Substitutions in a minibinder against arsenate reductase

The target is a bacterial arsenate reductase.

Target sequence: MSTVTIYHNPACGTSRNTLALIREKGIEPTVVEYLKTGWTKPQLTALLVKMGKAPRDILRVRGTPAEELGLTAPDASDDSILEAMTQHPILVERPIADTPKGAAICRPAETVLTLL

Starting binder sequence: DPLIEYLLVYAQLDVDDEEVDPDDATKRTEKLIRRLYVKYKKASPKQKRFYKRMIRRLTRKFKKQVNKIMRPYYRRRRKRNGGKGHKKHKKKHQ

The predicted pose of the binder on its target:
Amino acid sequence: MSTVTIYHNPACGTSRNTLALIREKGIEPTVVEYLKTGWTKPQLTALLVKMGKAPRDILRVRGTPAEELGLTAPDASDDSILEAMTQHPILVERPIADTPKGAAICRPAETVLTLL
Amino acid sequence: DPLIEYLLVYAQLDVDDEEVDPDDATKRTEKLIRRLYVKYKKASPKQKRFYKRMIRRLTRKFKKQVNKIMRPYYRRRRKRNGGKGHKKHKKKHQ
Repeated sequence: MSTVTIYHNPACGTSRNTLALIREKGIEPTVVEYLKTGWTKPQLTALLVKMGKAPRDILRVRGTPAEELGLTAPDASDDSILEAMTQHPILVERPIADTPKGAAICRPAETVLTLL
Repeated sequence: DPLIEYLLVYAQLDVDDEEVDPDDATKRTEKLIRRLYVKYKKASPKQKRFYKRMIRRLTRKFKKQVNKIMRPYYRRRRKRNGGKGHKKHKKKHQ
């Protein structure tokens, strides 16, 4: 009975910690393993609007091919970054919590507490 | 997708909401893997097999490098579960 969604990477400690904090509050969230399901443009757009952010603001650079794909260039367009995220789900920063109060990247994990 | 194992290994550097900064040799291995992946995506079917093999070989090297870097952190995690005495290694979480 939860309206809380976490976009989760189980290999990531921050993502595991965020999920644990949600559960400590007695909430069983919808868990989306985005590396398996991928992203669609409508899905990412809705999240970005709710967060008040542009694609570059949620781009995961460290450890990903973002730089090699040209996505960190000052002139990289929002649409080109968004399209790359649909092709390479790893490019979206993790975890994202989406609740009735808002959506945010929960780094550090405790950020999620502001959304519960 | 040949990048998946690399990314799973890379995620091990994420300890207590902090990504451990690897040494320069490990960073060079990461960059080479990522550059080969871009070439892999653009490659013909025959070339894809070559790049995939190279990515897998370098990913095994990267895994060994990461395991060496992370060994002290795994020991701290075990101690943290049993007792909390390592203040200087605690994360700055709020």

All structures and effects on binding described here come from computational prediction, not from laboratory measurement.

If we introduce A11V into the binder's first helix, the prediction is looser binding. Valine adds a branched side chain that helices accommodate less readily than alanine. Neither design has a reliable position on the target, so contacts cannot explain the loss. The starting design remains the current lead.

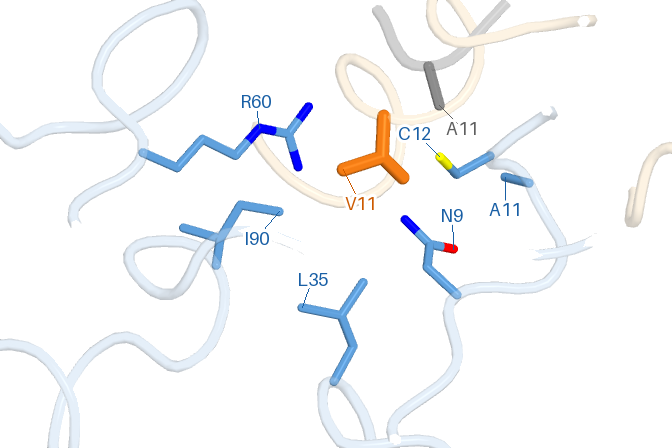
A11V with target N9, A11, C12, L35, R60 and I90; close-ups show the old side chain in gray, the new one in orange and target residues in blue. These views use one predicted model apiece and draw its polar contacts as dashes; a bond that most other predictions lack is treated as absent in the text.

The A11S mutant looks, in the model, like a worse binder than the current lead. Serine stays small but adds a hydroxyl, and its lower helix propensity may be a cost it shares with valine. Placement is still uncertain, and alanine stays.

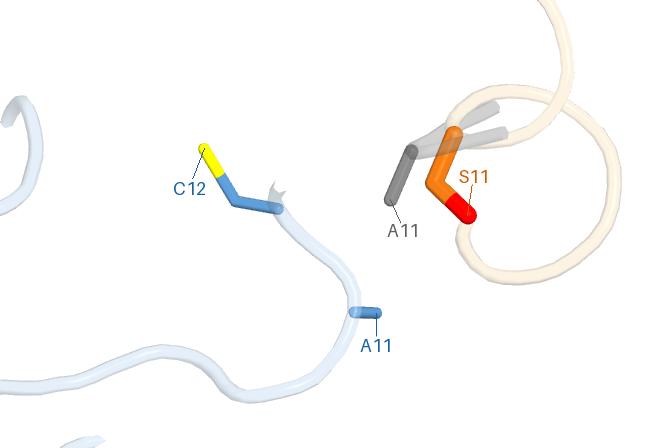
Binder A11S with target A11 and C12.

The D14N substitution is predicted to reduce affinity for the target. It removes a negative charge from the loop after the binder's first helix while keeping much the same shape. There are no dependable contacts to compare, and D14 is kept.

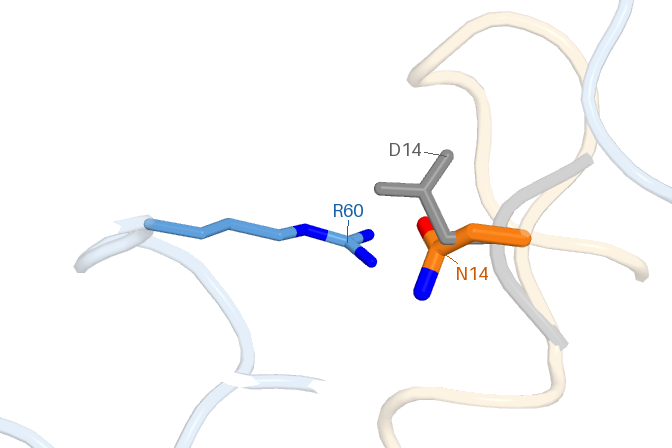
D14N with target R60, the old binder laid onto the new pose.

Computed for Y6Q: weaker binding to the target. An aromatic ring on the first helix gives way to a flexible amide. Lost packing surface could matter, but without a settled complex that is a guess. Tyrosine stays.

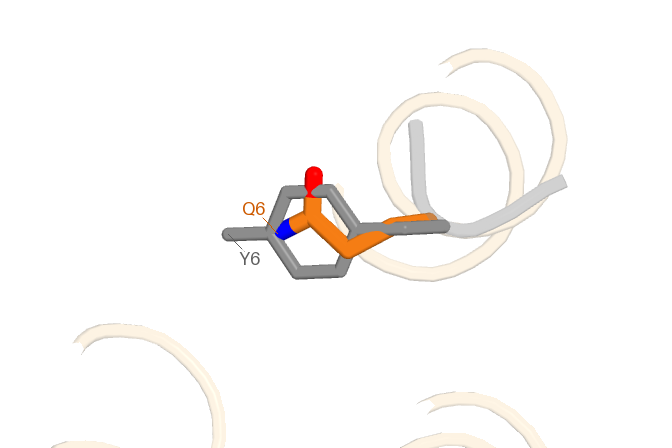
Y6Q, the old binder laid onto the new pose, with no target residue near enough to draw.

If Y10N goes ahead, the current lead is expected to be the better binder. Asparagine removes the ring one turn further along the same helix and is itself a poor helix former. No trustworthy interface separates these possible causes, and the mutant is dropped.

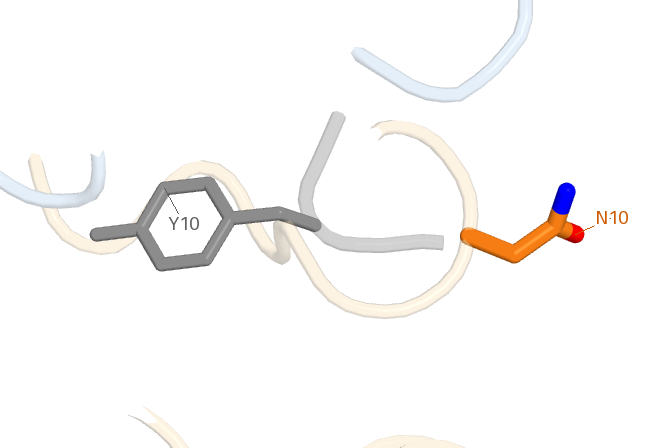
Y10N, the old binder laid onto the new pose, with no target residue in drawing range.

D16N versus the current lead in predicted binding: advantage to the lead. This neutralizes another aspartate in the binder's loop. The docking remains too uncertain to supply a reason, and D16 stays.

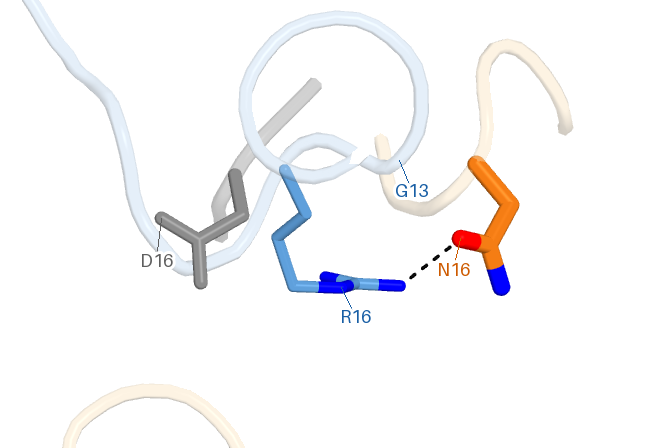
D16N with target G13 and R16, the old binder laid onto the new pose.

If we introduce V20M, the model gives looser binding. Methionine keeps this loop position hydrophobic but is longer and more flexible. No credible contacts account for the result, and valine is retained.

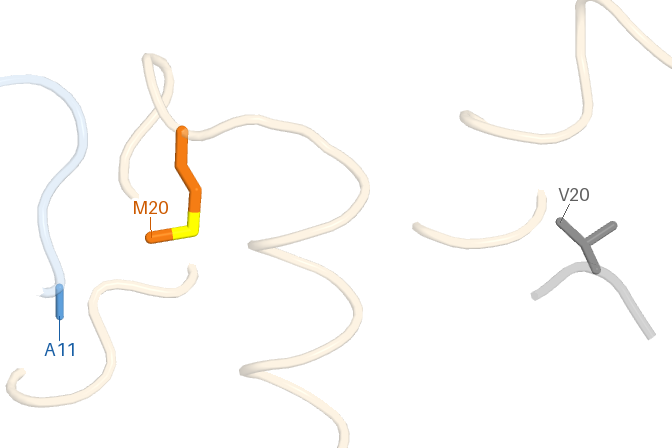
V20M with target A11, the old binder laid onto the new pose.

The Y10Q mutant is predicted to be a worse binder than the current lead. Glutamine suits a helix better than asparagine, so the missing tyrosine ring is the more plausible common cause. That inference has no reliable complex behind it, and the starting sequence still leads.

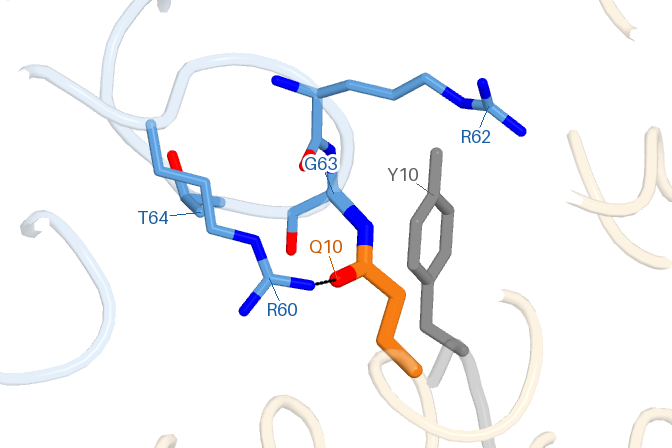
Y10Q with target R60, R62, G63 and T64.

The L7E substitution greatly enhances predicted affinity for the target. With leucine at this first-helix position, the binder has no well-defined placement. With glutamate it takes up a definite one, in which E7 hydrogen bonds to target H88 and rests against H88 and I90. Glutamate may suit this partly polar patch because its methylene groups can pack while its carboxylate accepts a hydrogen bond, which leucine's side chain cannot do. L7E becomes the current lead.

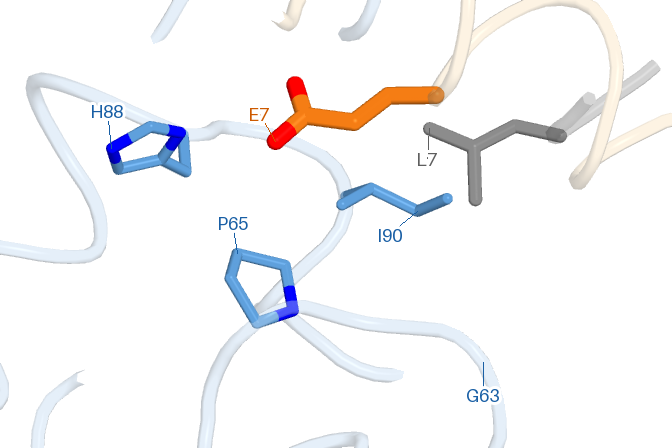
L7E with target G63, P65, H88 and I90.

Computed for Y10E on the L7E background: much weaker binding. In the current lead, Y10 lies against target R62 and G63, whereas the mutant cannot be placed reliably. Glycine leaves the backbone exposed, offering a good surface for a flat ring. As with both amides, losing that ring is the likely problem, and an acid does not compensate despite the nearby arginine. Y10 stays.

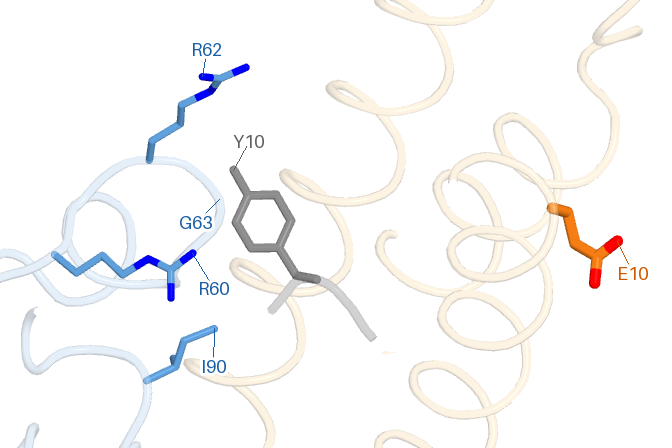
Y10E laid onto the earlier design's pose, with target R60, R62, G63 and I90.

If D14E goes ahead, the current lead is predicted to be by far the better binder. Binder D14 sits against target C12 and forms a salt bridge with target R94, but with glutamate the complex becomes uncertain. The charge is unchanged, which suggests that one extra methylene carries the carboxylate out of position. Aspartate is kept.

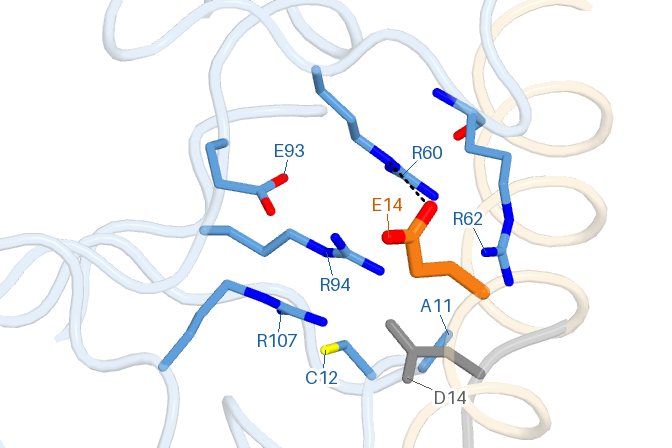
D14E with target residues including C12, R60, R94 and R107.

D14F versus the current lead in modelled binding: a large advantage to the lead. Phenylalanine is bulky and cannot form the salt bridge to target R94, and the binder loses its defined placement. Taken with D14N and D14E, this suggests that the position needs both a negative charge and a short reach. The lead is unchanged.

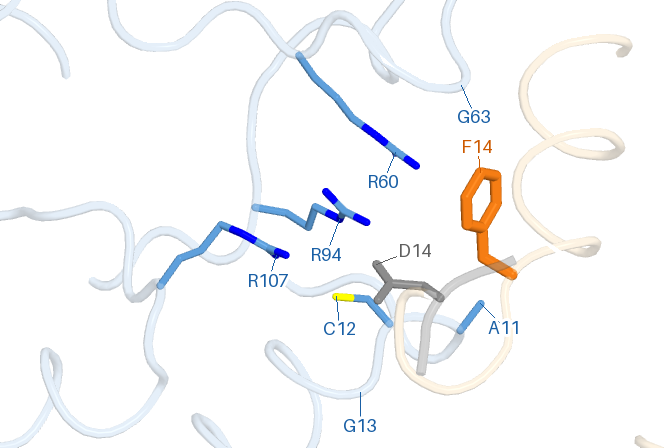
D14F with target residues including C12, G13, R94 and R107.

If we introduce A11S again, now alongside L7E, predicted binding is far looser. Binder A11 only grazes target N9, A11, L35 and I90, and the serine mutant has no dependable interface. With valine also disfavored earlier, the position seems to prefer a side chain that is small, nonpolar and comfortable in a helix. Alanine remains.

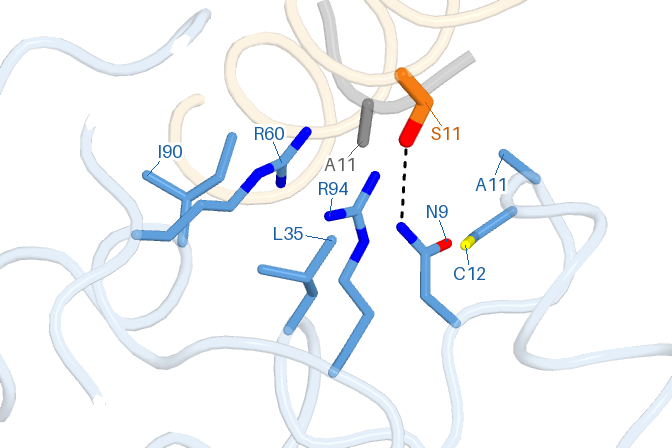
Binder A11S with target residues including N9, A11, C12, L35 and I90.

The D1G mutant looks like a much worse binder than the current lead in the prediction. The binder's N-terminal aspartate makes only glancing contact with target H88, yet removing its side chain leaves the docking unresolved. So slight a contact hardly explains so large a loss. D1 is retained.

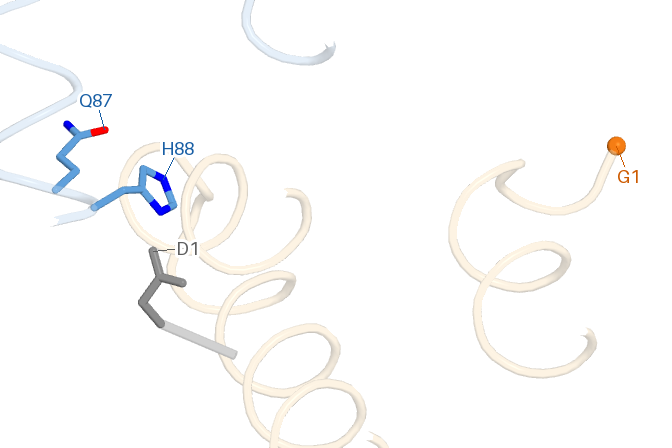
D1G laid onto the earlier design's pose, with target Q87 and H88.

The D1T substitution sharply reduces computed affinity. Threonine offers a small polar side chain without the charge, but the light touch on target H88 again gives way to an uncertain complex. Polarity alone appears insufficient, and the mutant is set aside.

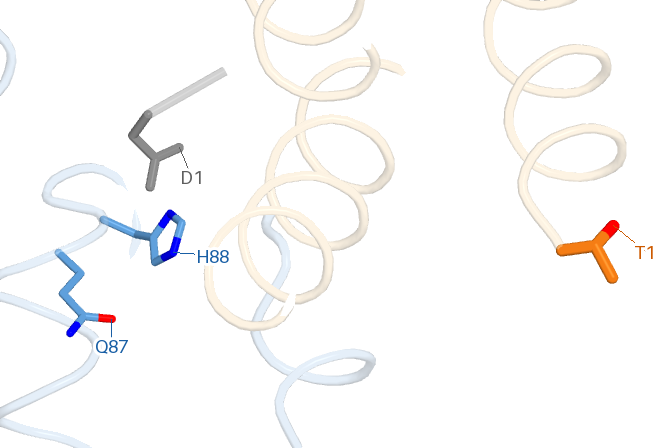
D1T laid onto the earlier design's pose, with target Q87 and H88.

Computed for D1H: far weaker binding to the target. Histidine puts a ring where aspartate brushes target H88, and no reliable placement results. All three replacements remove a negative charge just ahead of the first helix, where aspartate may stabilize the helix's start, although the contacts do not establish this. D1 stays.

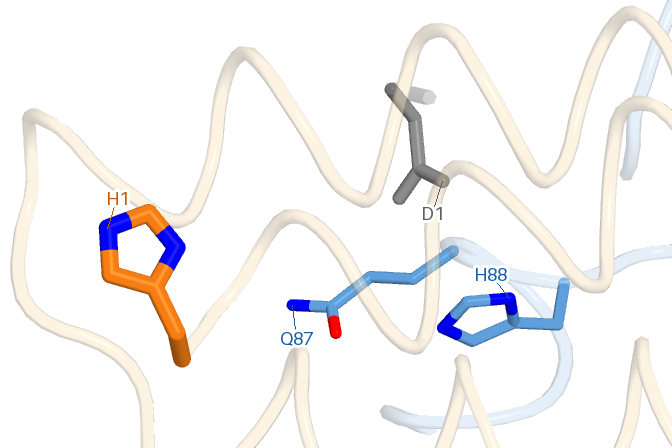
D1H laid onto the earlier design's pose, with target Q87 and H88.

If K41I goes ahead, the current lead is predicted to be outperformed by a wide margin. On the binder's second helix, K41 leans against target L69, whereas I41 meets target H88, and the binder shifts on the target. In the first helix, L3 trades target H88 for I90, I4 gains contact with target L35, and Y6 reaches target G63. Binder E7 gives up both its hydrogen bond and its packing with H88.

A compact hydrophobic side chain may cover the histidine ring well and let the first helix settle more favorably, so the benefit probably extends beyond one contact. The E7 hydrogen bond to target H88 appears dispensable in this arrangement. L7E+K41I becomes the current lead.

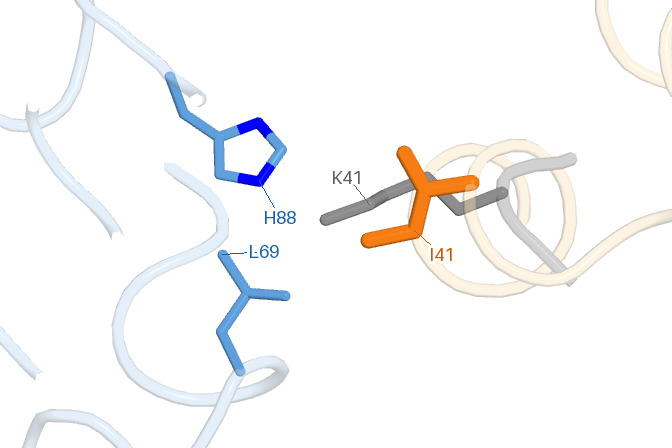
K41I with target L69 and H88, the old binder laid onto the new pose.

E30R versus the current lead in predicted binding: a large advantage to the lead. E30, on the second helix, just reaches target G63, while R30 makes no consistent target contact. Binder I4 also loses its contact with target L35. Reversing the charge may cause repulsion from target R62, next to G63, but the contacts do not show this directly. Glutamate stays.

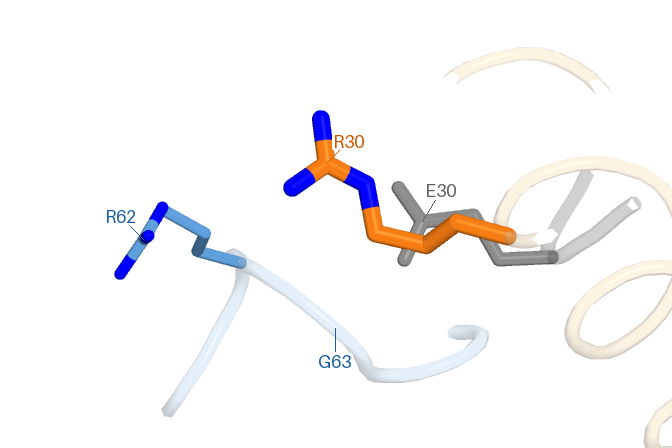
E30R with target R62 and G63.

The best design overall is L7E+K41I, which has a confidently modelled interface and is predicted to bind far better than the start.

Final binder sequence: DPLIEYELVYAQLDVDDEEVDPDDATKRTEKLIRRLYVKYIKASPKQKRFYKRMIRRLTRKFKKQVNKIMRPYYRRRRKRNGGKGHKKHKKKHQ

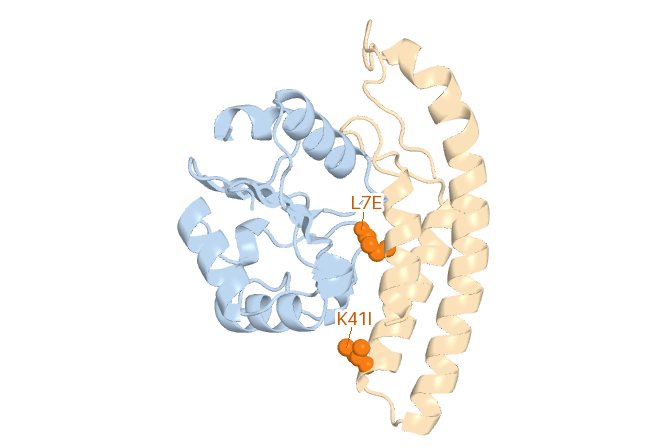
The whole final complex, with the target in pale blue, the binder in pale orange and the L7E and K41I side chains as orange spheres.

The predictions favor a binder that meets this target's loop arginines with acidic side chains. In the final model, binder E7 forms a salt bridge with target R60, hydrogen bonds to N9 and lies against L35 and I90. Binder D14 pairs with target R94 and R107, hydrogen bonds to T14 and makes a backbone hydrogen bond with G13, and aspartate is preferred over every replacement tried there. Binder E19 and D21 both pair with target R62, though neither is tested by substitution.

Around these charges, the predictions favor close nonpolar and aromatic packing: tyrosine at binder position 10 against target G63, alanine at 11 against target A11 and C12, and isoleucine at 41 against target H88. Binder L3, I4 and Y6 together cover target L35, G63, P65 and I90. On the second helix, the untested R34, Y37 and V38 add a salt bridge to target E68, a hydrogen bond to H88 and packing against L69, respectively.

The changes to avoid, according to the predictions, are lengthening or neutralizing binder D14, removing the rings at 6 and 10, making position 11 branched or polar, and replacing the acids at 1 and 30 with the residues tried. D16N and V20M are also disfavored, though only in the starting background. Even a residue with very little target contact can matter greatly to predicted binding.